# A minibinder for the dipeptide ABC transporter ATP-binding protein

The target is the dipeptide ABC transporter ATP-binding protein.

Target sequence: MSLLKVEHLIRYFSLKAGLTVHAVDDLSFSLEKGKTLGLVGESGCGKSTVGRAVLRLLDRFPGKSDGKIIFDGQDLNQVDKKVLGEIRKDMQMVFQNPYSALNPRINAGRAVQEPLNIYNIGLKPKRKEVVKDIFKEVGLEEYHMKRYPHEFSGGQRQRICVARALALEPKLIIADEPTSALDVSIQAQIINLLKELQEKRGLSFIFISHDLNIVENVSDDIAIMYLGQIVEHGPADAIFNNPKHPYTHALLSATPVADPDLEKRQVHIEGEVPSPINPPKGCRFHTRCPYKKDDCSSTEPEFKTIDGRLVSCHNPL

Starting binder sequence: MRELMELLQKFVENREPEASEKNRKVLKRISKKPGNEGKMAQALLDTYENDPDLFLDVVRSLQ

A model of the two together, with the target as the first chain:
Amino acid sequence: MSLLKVEHLIRYFSLKAGLTVHAVDDLSFSLEKGKTLGLVGESGCGKSTVGRAVLRLLDRFPGKSDGKIIFDGQDLNQVDKKVLGEIRKDMQMVFQNPYSALNPRINAGRAVQEPLNIYNIGLKPKRKEVVKDIFKEVGLEEYHMKRYPHEFSGGQRQRICVARALALEPKLIIADEPTSALDVSIQAQIINLLKELQEKRGLSFIFISHDLNIVENVSDDIAIMYLGQIVEHGPADAIFNNPKHPYTHALLSATPVADPDLEKRQVHIEGEVPSPINPPKGCRFHTRCPYKKDDCSSTEPEFKTIDGRLVSCHNPL
Amino acid sequence: MRELMELLQKFVENREPEASEKNRKVLKRISKKPGNEGKMAQALLDTYENDPDLFLDVVRSLQ
């Protein structure tokens, strides 16, 4: 039963001088309850915009928003403001940089309790006990509740951010590059924490990352993004074992292998990522694709179902 | 465009006045480049100077 359906999502930003950033440019996906979708792509591909658009965090900014976001059977464009406010409790975000995500003047316990106070959830004495239980669940101790952000490592700050996201008992957590500011050994700890929380609470995740090793570890399904669009989408194991889009293939080939005894063939992706202001016609990846053919530069490819995944390429691998 | 994206990351990572001014100067330099990178950098510089909250949300959405 799908928790989230995103249909033909568009989000543009209007800048000065008549420039438009096509950050998300017609993409669709779904997420089943208790599952993780990995949202993957190079910097600038729009993956963070997808997460923020789903949570309705971008409505105040100039530009274009279109498409459908259906959460737990409710179309977010058809509900009134009051109902949307209730739905927002069920959708929470863990942001990229734990060093900037916490108010330095508020101790960790107050930071995690803040959502409960804002939404007036439960009795005040019970809120502190909920926070205490959440601290233990994220691998922190009760005495950490009185400490301020500067007294924590990056990994501990991220555990606090995760704890804050849990406070309202969400159904969905969007984790936007949640380990990118952390050392490699600490990244594994945070990833294991998220997997444990998913198992224990039945959480669904959208995991936004450009680190394919991490995405492979946590994801049931992945969607590979390029310049505001999805180019390949389906079961993570199918795509990682046998990528069908040239962009996906190049990304997987370029990823460093942590095991020194395992070798990968390297495929070089040449050129820079094109501008999201004036994206290439046809297949947007054609300007960098070593397999491009005549129609790749003129005609936008349709999605094809190949070996249990969707691929938007005229000539899949 | 890689140089611009790397700079935008620095804007998000460190918002202290001294670091922000350093990053703004780099953004201004990139805005003088020909082509799409320069045009985008100029539009982002104008946004930064007129509406810093919008700038940060746009930059975060490009990450």

All structures and binding effects here are computed rather than measured, so read each as a prediction.

## Helix 4 and its surroundings

The first design makes the substitution L62M in binder helix 4, where L62 shares a backbone hydrogen bond with target G44. With L62M, predicted binding weakens, so the starting sequence remains the template, meaning the best design so far. The variant cannot be placed reliably on the target, which leaves the cause open.

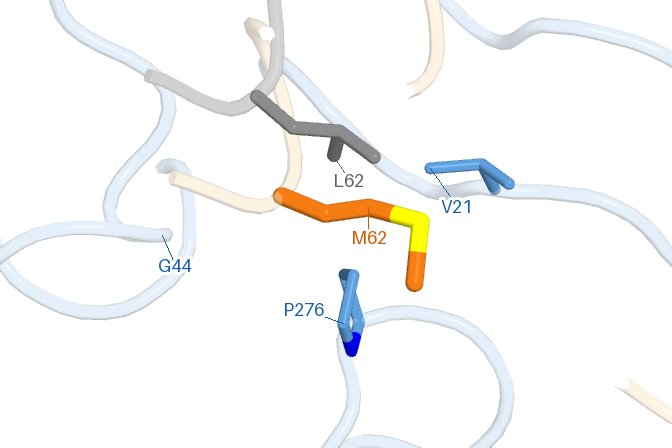
L62M near target V21, G44 and P276, with the old side chain gray, the new one orange and target residues blue. Only one of the repeated predictions is pictured each time, with dashes for its possible hydrogen bonds; some don't hold up in repeat predictions, and the text doesn't count them.

Next comes M1L+N36Q+D46P. Binder M1 makes a backbone hydrogen bond to target E272 and rests on S275. In helix 3, N36 grazes target S275 and N278, and D46 lies against target K16. Against the template, this combination likely loses on predicted binding. Its placement is uncertain. Proline may disrupt the helix, but its effect is not isolated.

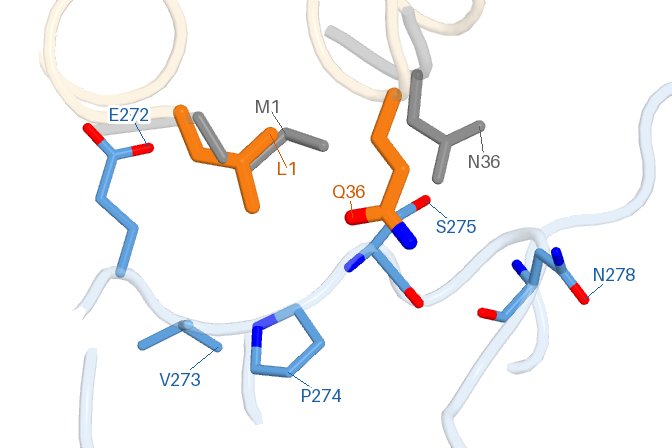
M1L and N36Q, laid onto the template's pose, near target E272, S275 and N278.

S61N changes a helix 4 serine that touches target F13 and T49, with a backbone hydrogen bond to the latter. For binding to the target, S61N is predicted to be about neutral, and the template stays. Asparagine keeps the F13 contact and the hydrogen bond, which may explain the tolerance.

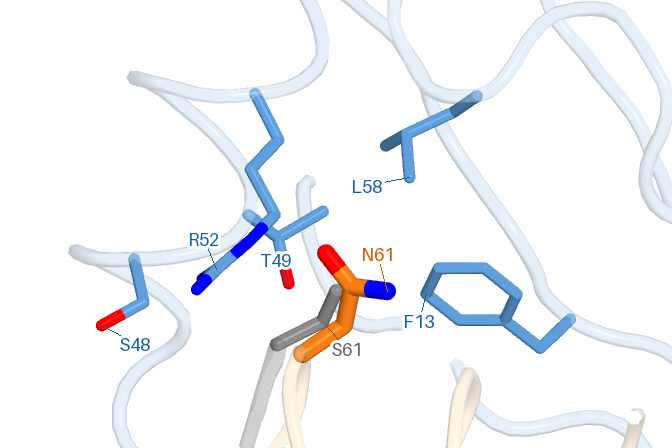
S61N among target F13, S48, T49, R52 and L58.

In E13V+R60F+Q63Y, two of the replaced residues make only light contact: E13 with target N97, and Q63 with target S43, G44, K47, S48 and Q96. Binder R60 sits against target R52, bringing positive charges together. The substitutions yield a binder expected to grip the target less firmly than the template does. No dependable pose emerges to show which change is responsible.

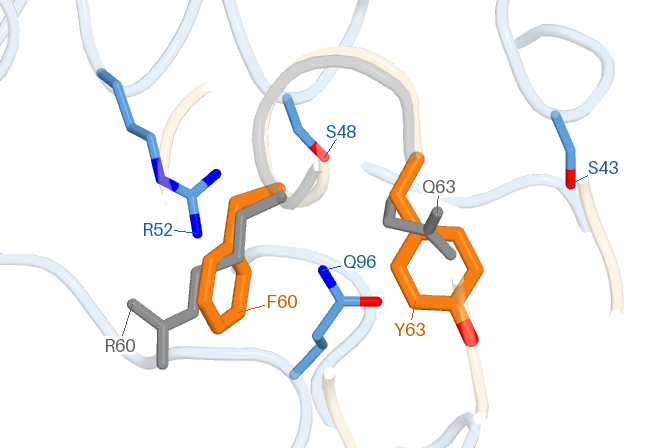
Q63Y and R60F beside target S43, S48, R52 and Q96.

M1N+L54M+S61F alters M1, at target E272 and S275; L54, against target F61 and P62; and S61, at target F13 and T49. Given these substitutions, the model would expect diminished binding. The geometry is again unresolved, and any of the three could contribute.

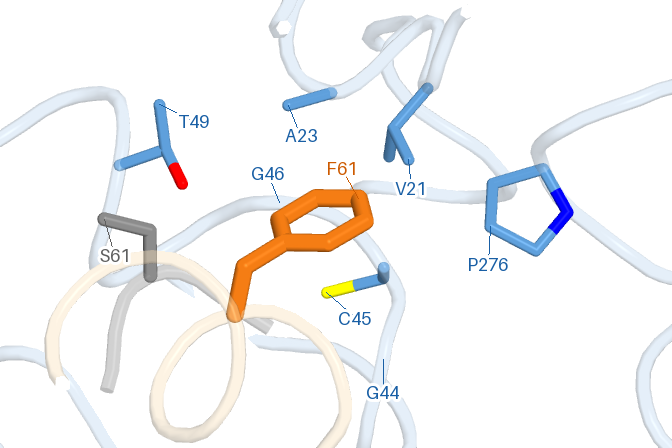
S61F near target V21, A23, G44 and T49.

L44K replaces a helix 3 leucine that only brushes target L15. After L44K, the computed affinity is lower. There are no trustworthy new contacts to interpret, although putting a charge in place of leucine could disturb the binder's own packing.

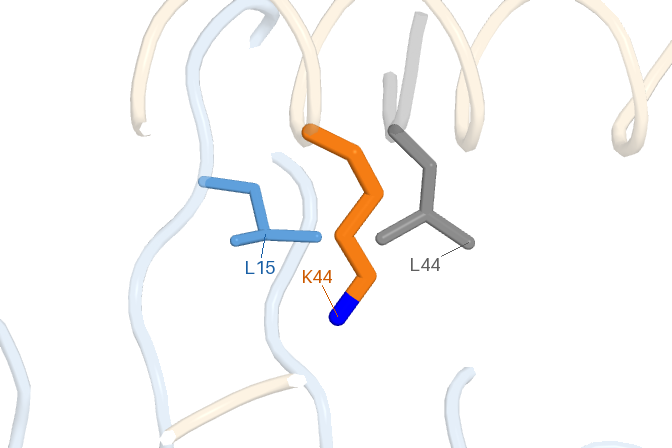
L44K beside target L15.

## The surface around target F13, R52 and F61

Still on the starting sequence, D57E lengthens an acidic side chain in helix 4. D57 forms a salt bridge with target R60 and leans on target F61. With D57E, predicted binding improves greatly, and this design becomes the template.

E57 now pairs with target R52 and lies against target F13, L58 and F61. Elsewhere, binder D51 gains a salt bridge to target R60, L54 reaches target F13, and L62 meets target P276 while losing its backbone bond to G44. The extra methylene probably lets the acid reach R52 while covering more nonpolar surface.

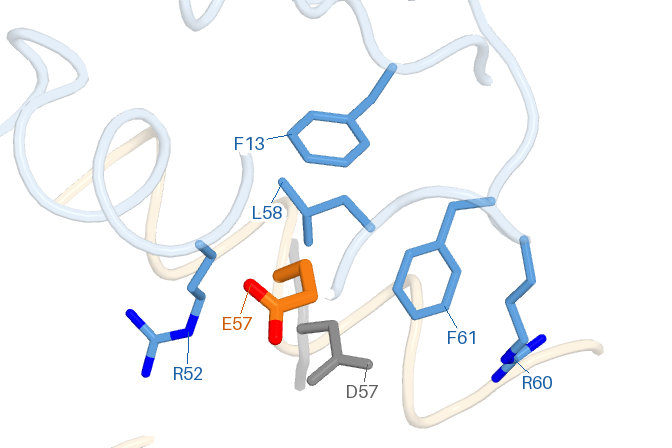
D57E among target F13, R52, L58, R60 and F61.

V58L enlarges the neighboring binder residue, which nestles against target F13 and L15. Against the new template, V58L likely loses on modeled binding. Leucine keeps F13 but not L15, and the binder shifts. Binder M1 gains contact with target S275, K39 meets target L19, and S61 forms a backbone bond with target T49. However, binder D51 and D53 lose their salt bridges to target R60, and D53 leaves target F61. In this background, the gains apparently do not repay the losses.

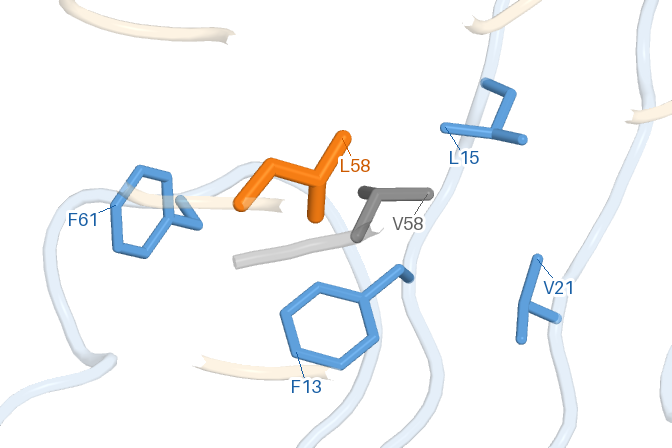
V58L near target F13, L15, V21 and F61.

S61H returns to a serine that, in this template, only skims target F13, V21, A23, G44, G46 and T49. For predicted binding, S61H is roughly neutral and is not carried forward. Histidine touches target A23 and hydrogen-bonds to T49, while binder A43 gains target L19 and V58 loses target L15. These changes may roughly cancel.

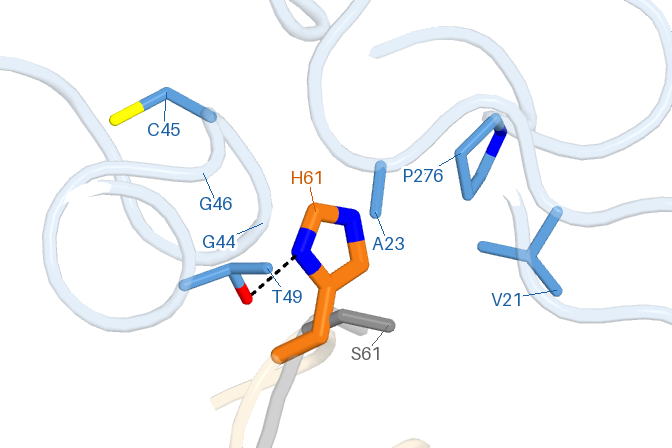
S61H near target V21, A23, G46 and T49.

## The C-terminus and the nonpolar contacts of helices 3 and 4

Q63F changes the binder's last residue, which makes backbone hydrogen bonds with target S43 and G44. It yields a binder predicted to hold the target less firmly than the template does. Phenylalanine rests on S43 but makes neither bond, although binder L62 regains its bond to target G44. This glycine-rich target loop seems better served by hydrogen bonds than by an aromatic ring.

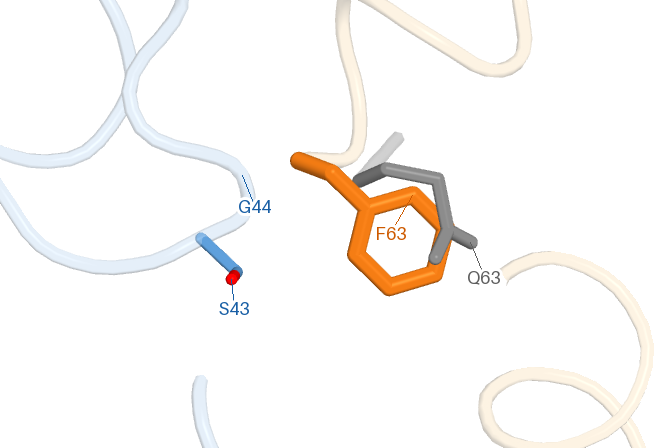
Q63F beside target S43 and G44.

L54K replaces a helix 4 leucine that contacts target F13, F61 and P62. Given L54K, the model would expect sharply diminished binding. Lysine retains only F61. The likely cost is lost hydrophobic contact, along with a charged group placed near a nonpolar patch.

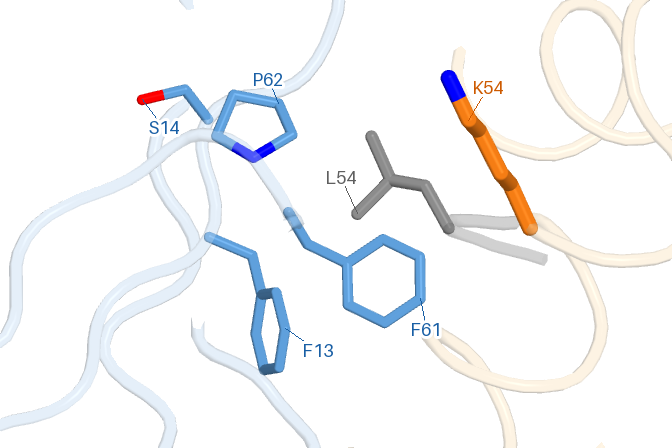
L54K near target F13, S14, F61 and P62.

A43F puts a ring on helix 3, where alanine meets target L15. After A43F, the predicted affinity is lower. Phenylalanine contacts target A17 and L19 instead, suggesting that it is too large for the spot the methyl group occupies.

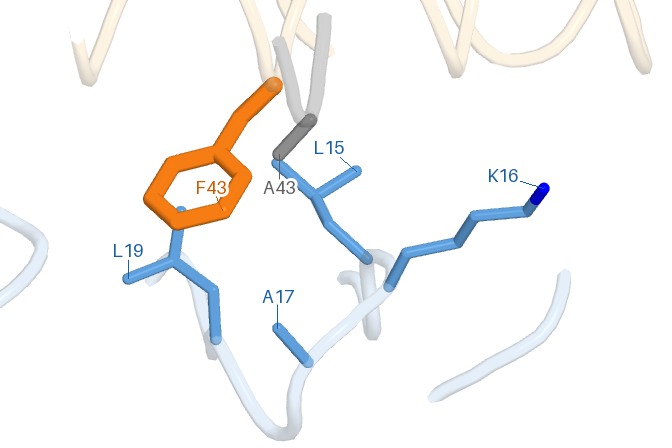
A43F beside target L15, K16, A17 and L19.

## The target's S275 loop and the helix bearing T49 and R52

N36D+V58L+R60E is built on the D57E template. Here N36 has no lasting target contact, V58 touches target F13 and L15, and binder R60 lies against the like charge of target R52. With these substitutions, predicted binding improves greatly, and all three enter the template.

The binder shifts. D36 hydrogen-bonds to target S275 and N278 and touches I277, binder L58 contacts target F13 and F61, and E60 forms a salt bridge with target R52. Binder M1 also engages target E272, V273 and S275. As with V58L alone, D51 and D53 lose their bridges to target R60, and D53 leaves target F61. Turning repulsion into attraction and anchoring the loop plausibly outweigh those losses, but no single substitution can take the credit. Leucine may help in this setting or merely be tolerated.

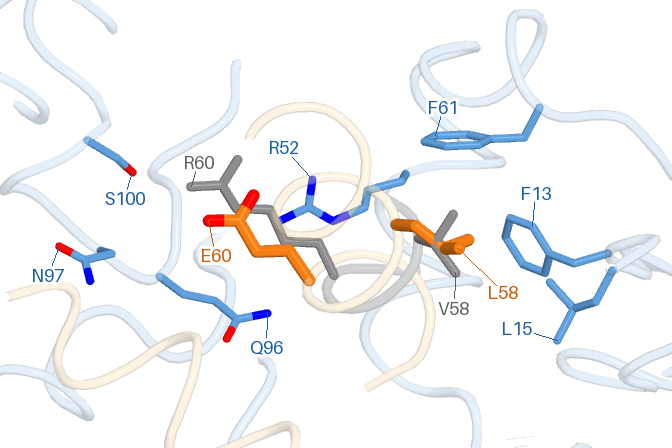
V58L and R60E, with the old binder laid onto the new pose, near target F13, L15, R52 and F61.

Q9K+L58M+S61L spans helices 1 and 4. Binder Q9 lightly touches target S43, Q96 and S180; binder L58 lies on target F13 and F61; and S61 meets target F13 and makes backbone hydrogen bonds with T49. Against the template, this design is predicted to lose heavily on binding.

K9 remains peripheral, and M58 keeps only target F61. L61 spreads across target F13, R52, L58 and F61 but loses the backbone-to-backbone bond with T49. Binder Q63 gains a bond to target K47, while M5, E57 and L62 lose packing against target G44, R60 and F13, respectively. Bulk at position 61 may displace its neighbors, though the other substitutions could also be responsible.

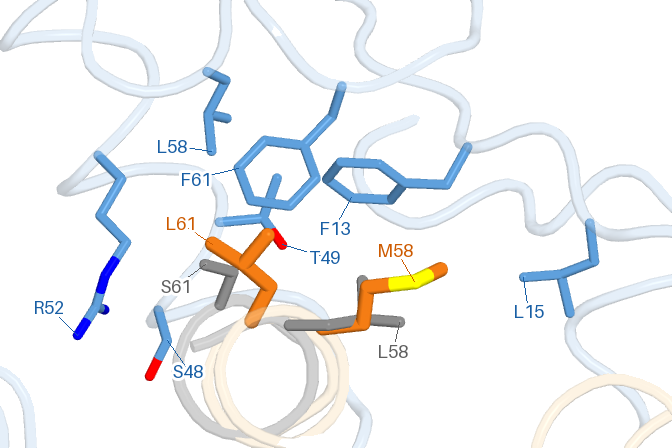
S61L and L58M among target F13, T49, R52, L58 and F61.

A43Y+E60Y+S61T changes A43, on target L15; E60, paired with target R52; and S61, at target F13 and T49. For binding to the target, this combination is predicted to be strongly detrimental.

Y43 touches target L15 and K16, and T61 keeps serine's hydrogen bonds while adding contacts. Y60 lies against target Q96 and N97, and the salt bridge is gone. Binder Q63 gains a bond to target K47, but M1, M5 and E57 lose packing against target V273, P276 and R60, respectively. Losing the charge pair is a plausible cause, although it is not tested alone.

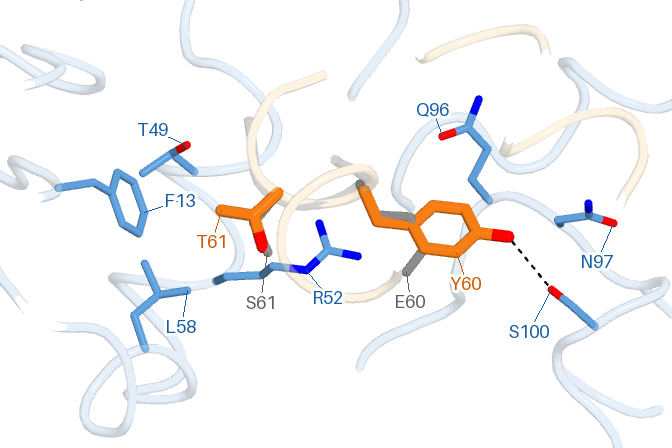
S61T and E60Y near target F13, T49, R52, Q96 and N97.

## The whole interface

The best design overall is N36D+D57E+V58L+R60E, with a confidently modeled interface and far better predicted binding than the start.

Final binder sequence: MRELMELLQKFVENREPEASEKNRKVLKRISKKPGDEGKMAQALLDTYENDPDLFLELVESLQ

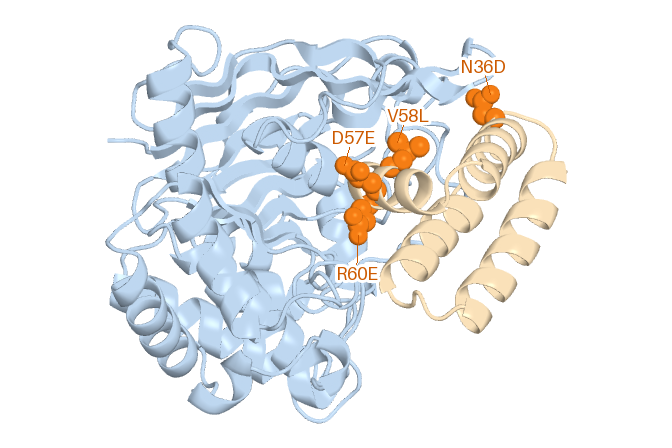
The final complex, with the target pale blue, the binder pale orange and side chains that differ from the start as orange spheres.

The predictions favor a helix 4 that offers acids to the target's arginines and nonpolar side chains to its aromatic patch. Glutamate at binder position 57 has the clearest support, since it helps on its own. In the final complex it pairs with target R60, while E60 pairs with target R52. Binder leucines 54, 58 and 62 together cover target F13, V21 and F61, though leucine at 58 appears in an improved design only alongside D36 and E60.

Around this core, the predictions favor a small residue at binder position 43 against target L15 and, as part of that same combination, aspartate at 36 for target S275 and N278. Binder M1, S61 and Q63 supply backbone hydrogen bonds, and position 61 tolerates polar asparagine or histidine in earlier templates.

They disfavor lysine at binder positions 44 and 54, phenylalanine at 43 and 63, and methionine at 62. Aromatic residues at 60, large nonpolar residues at 61 and proline in helix 3 also warrant caution, although that evidence comes only from combined substitutions.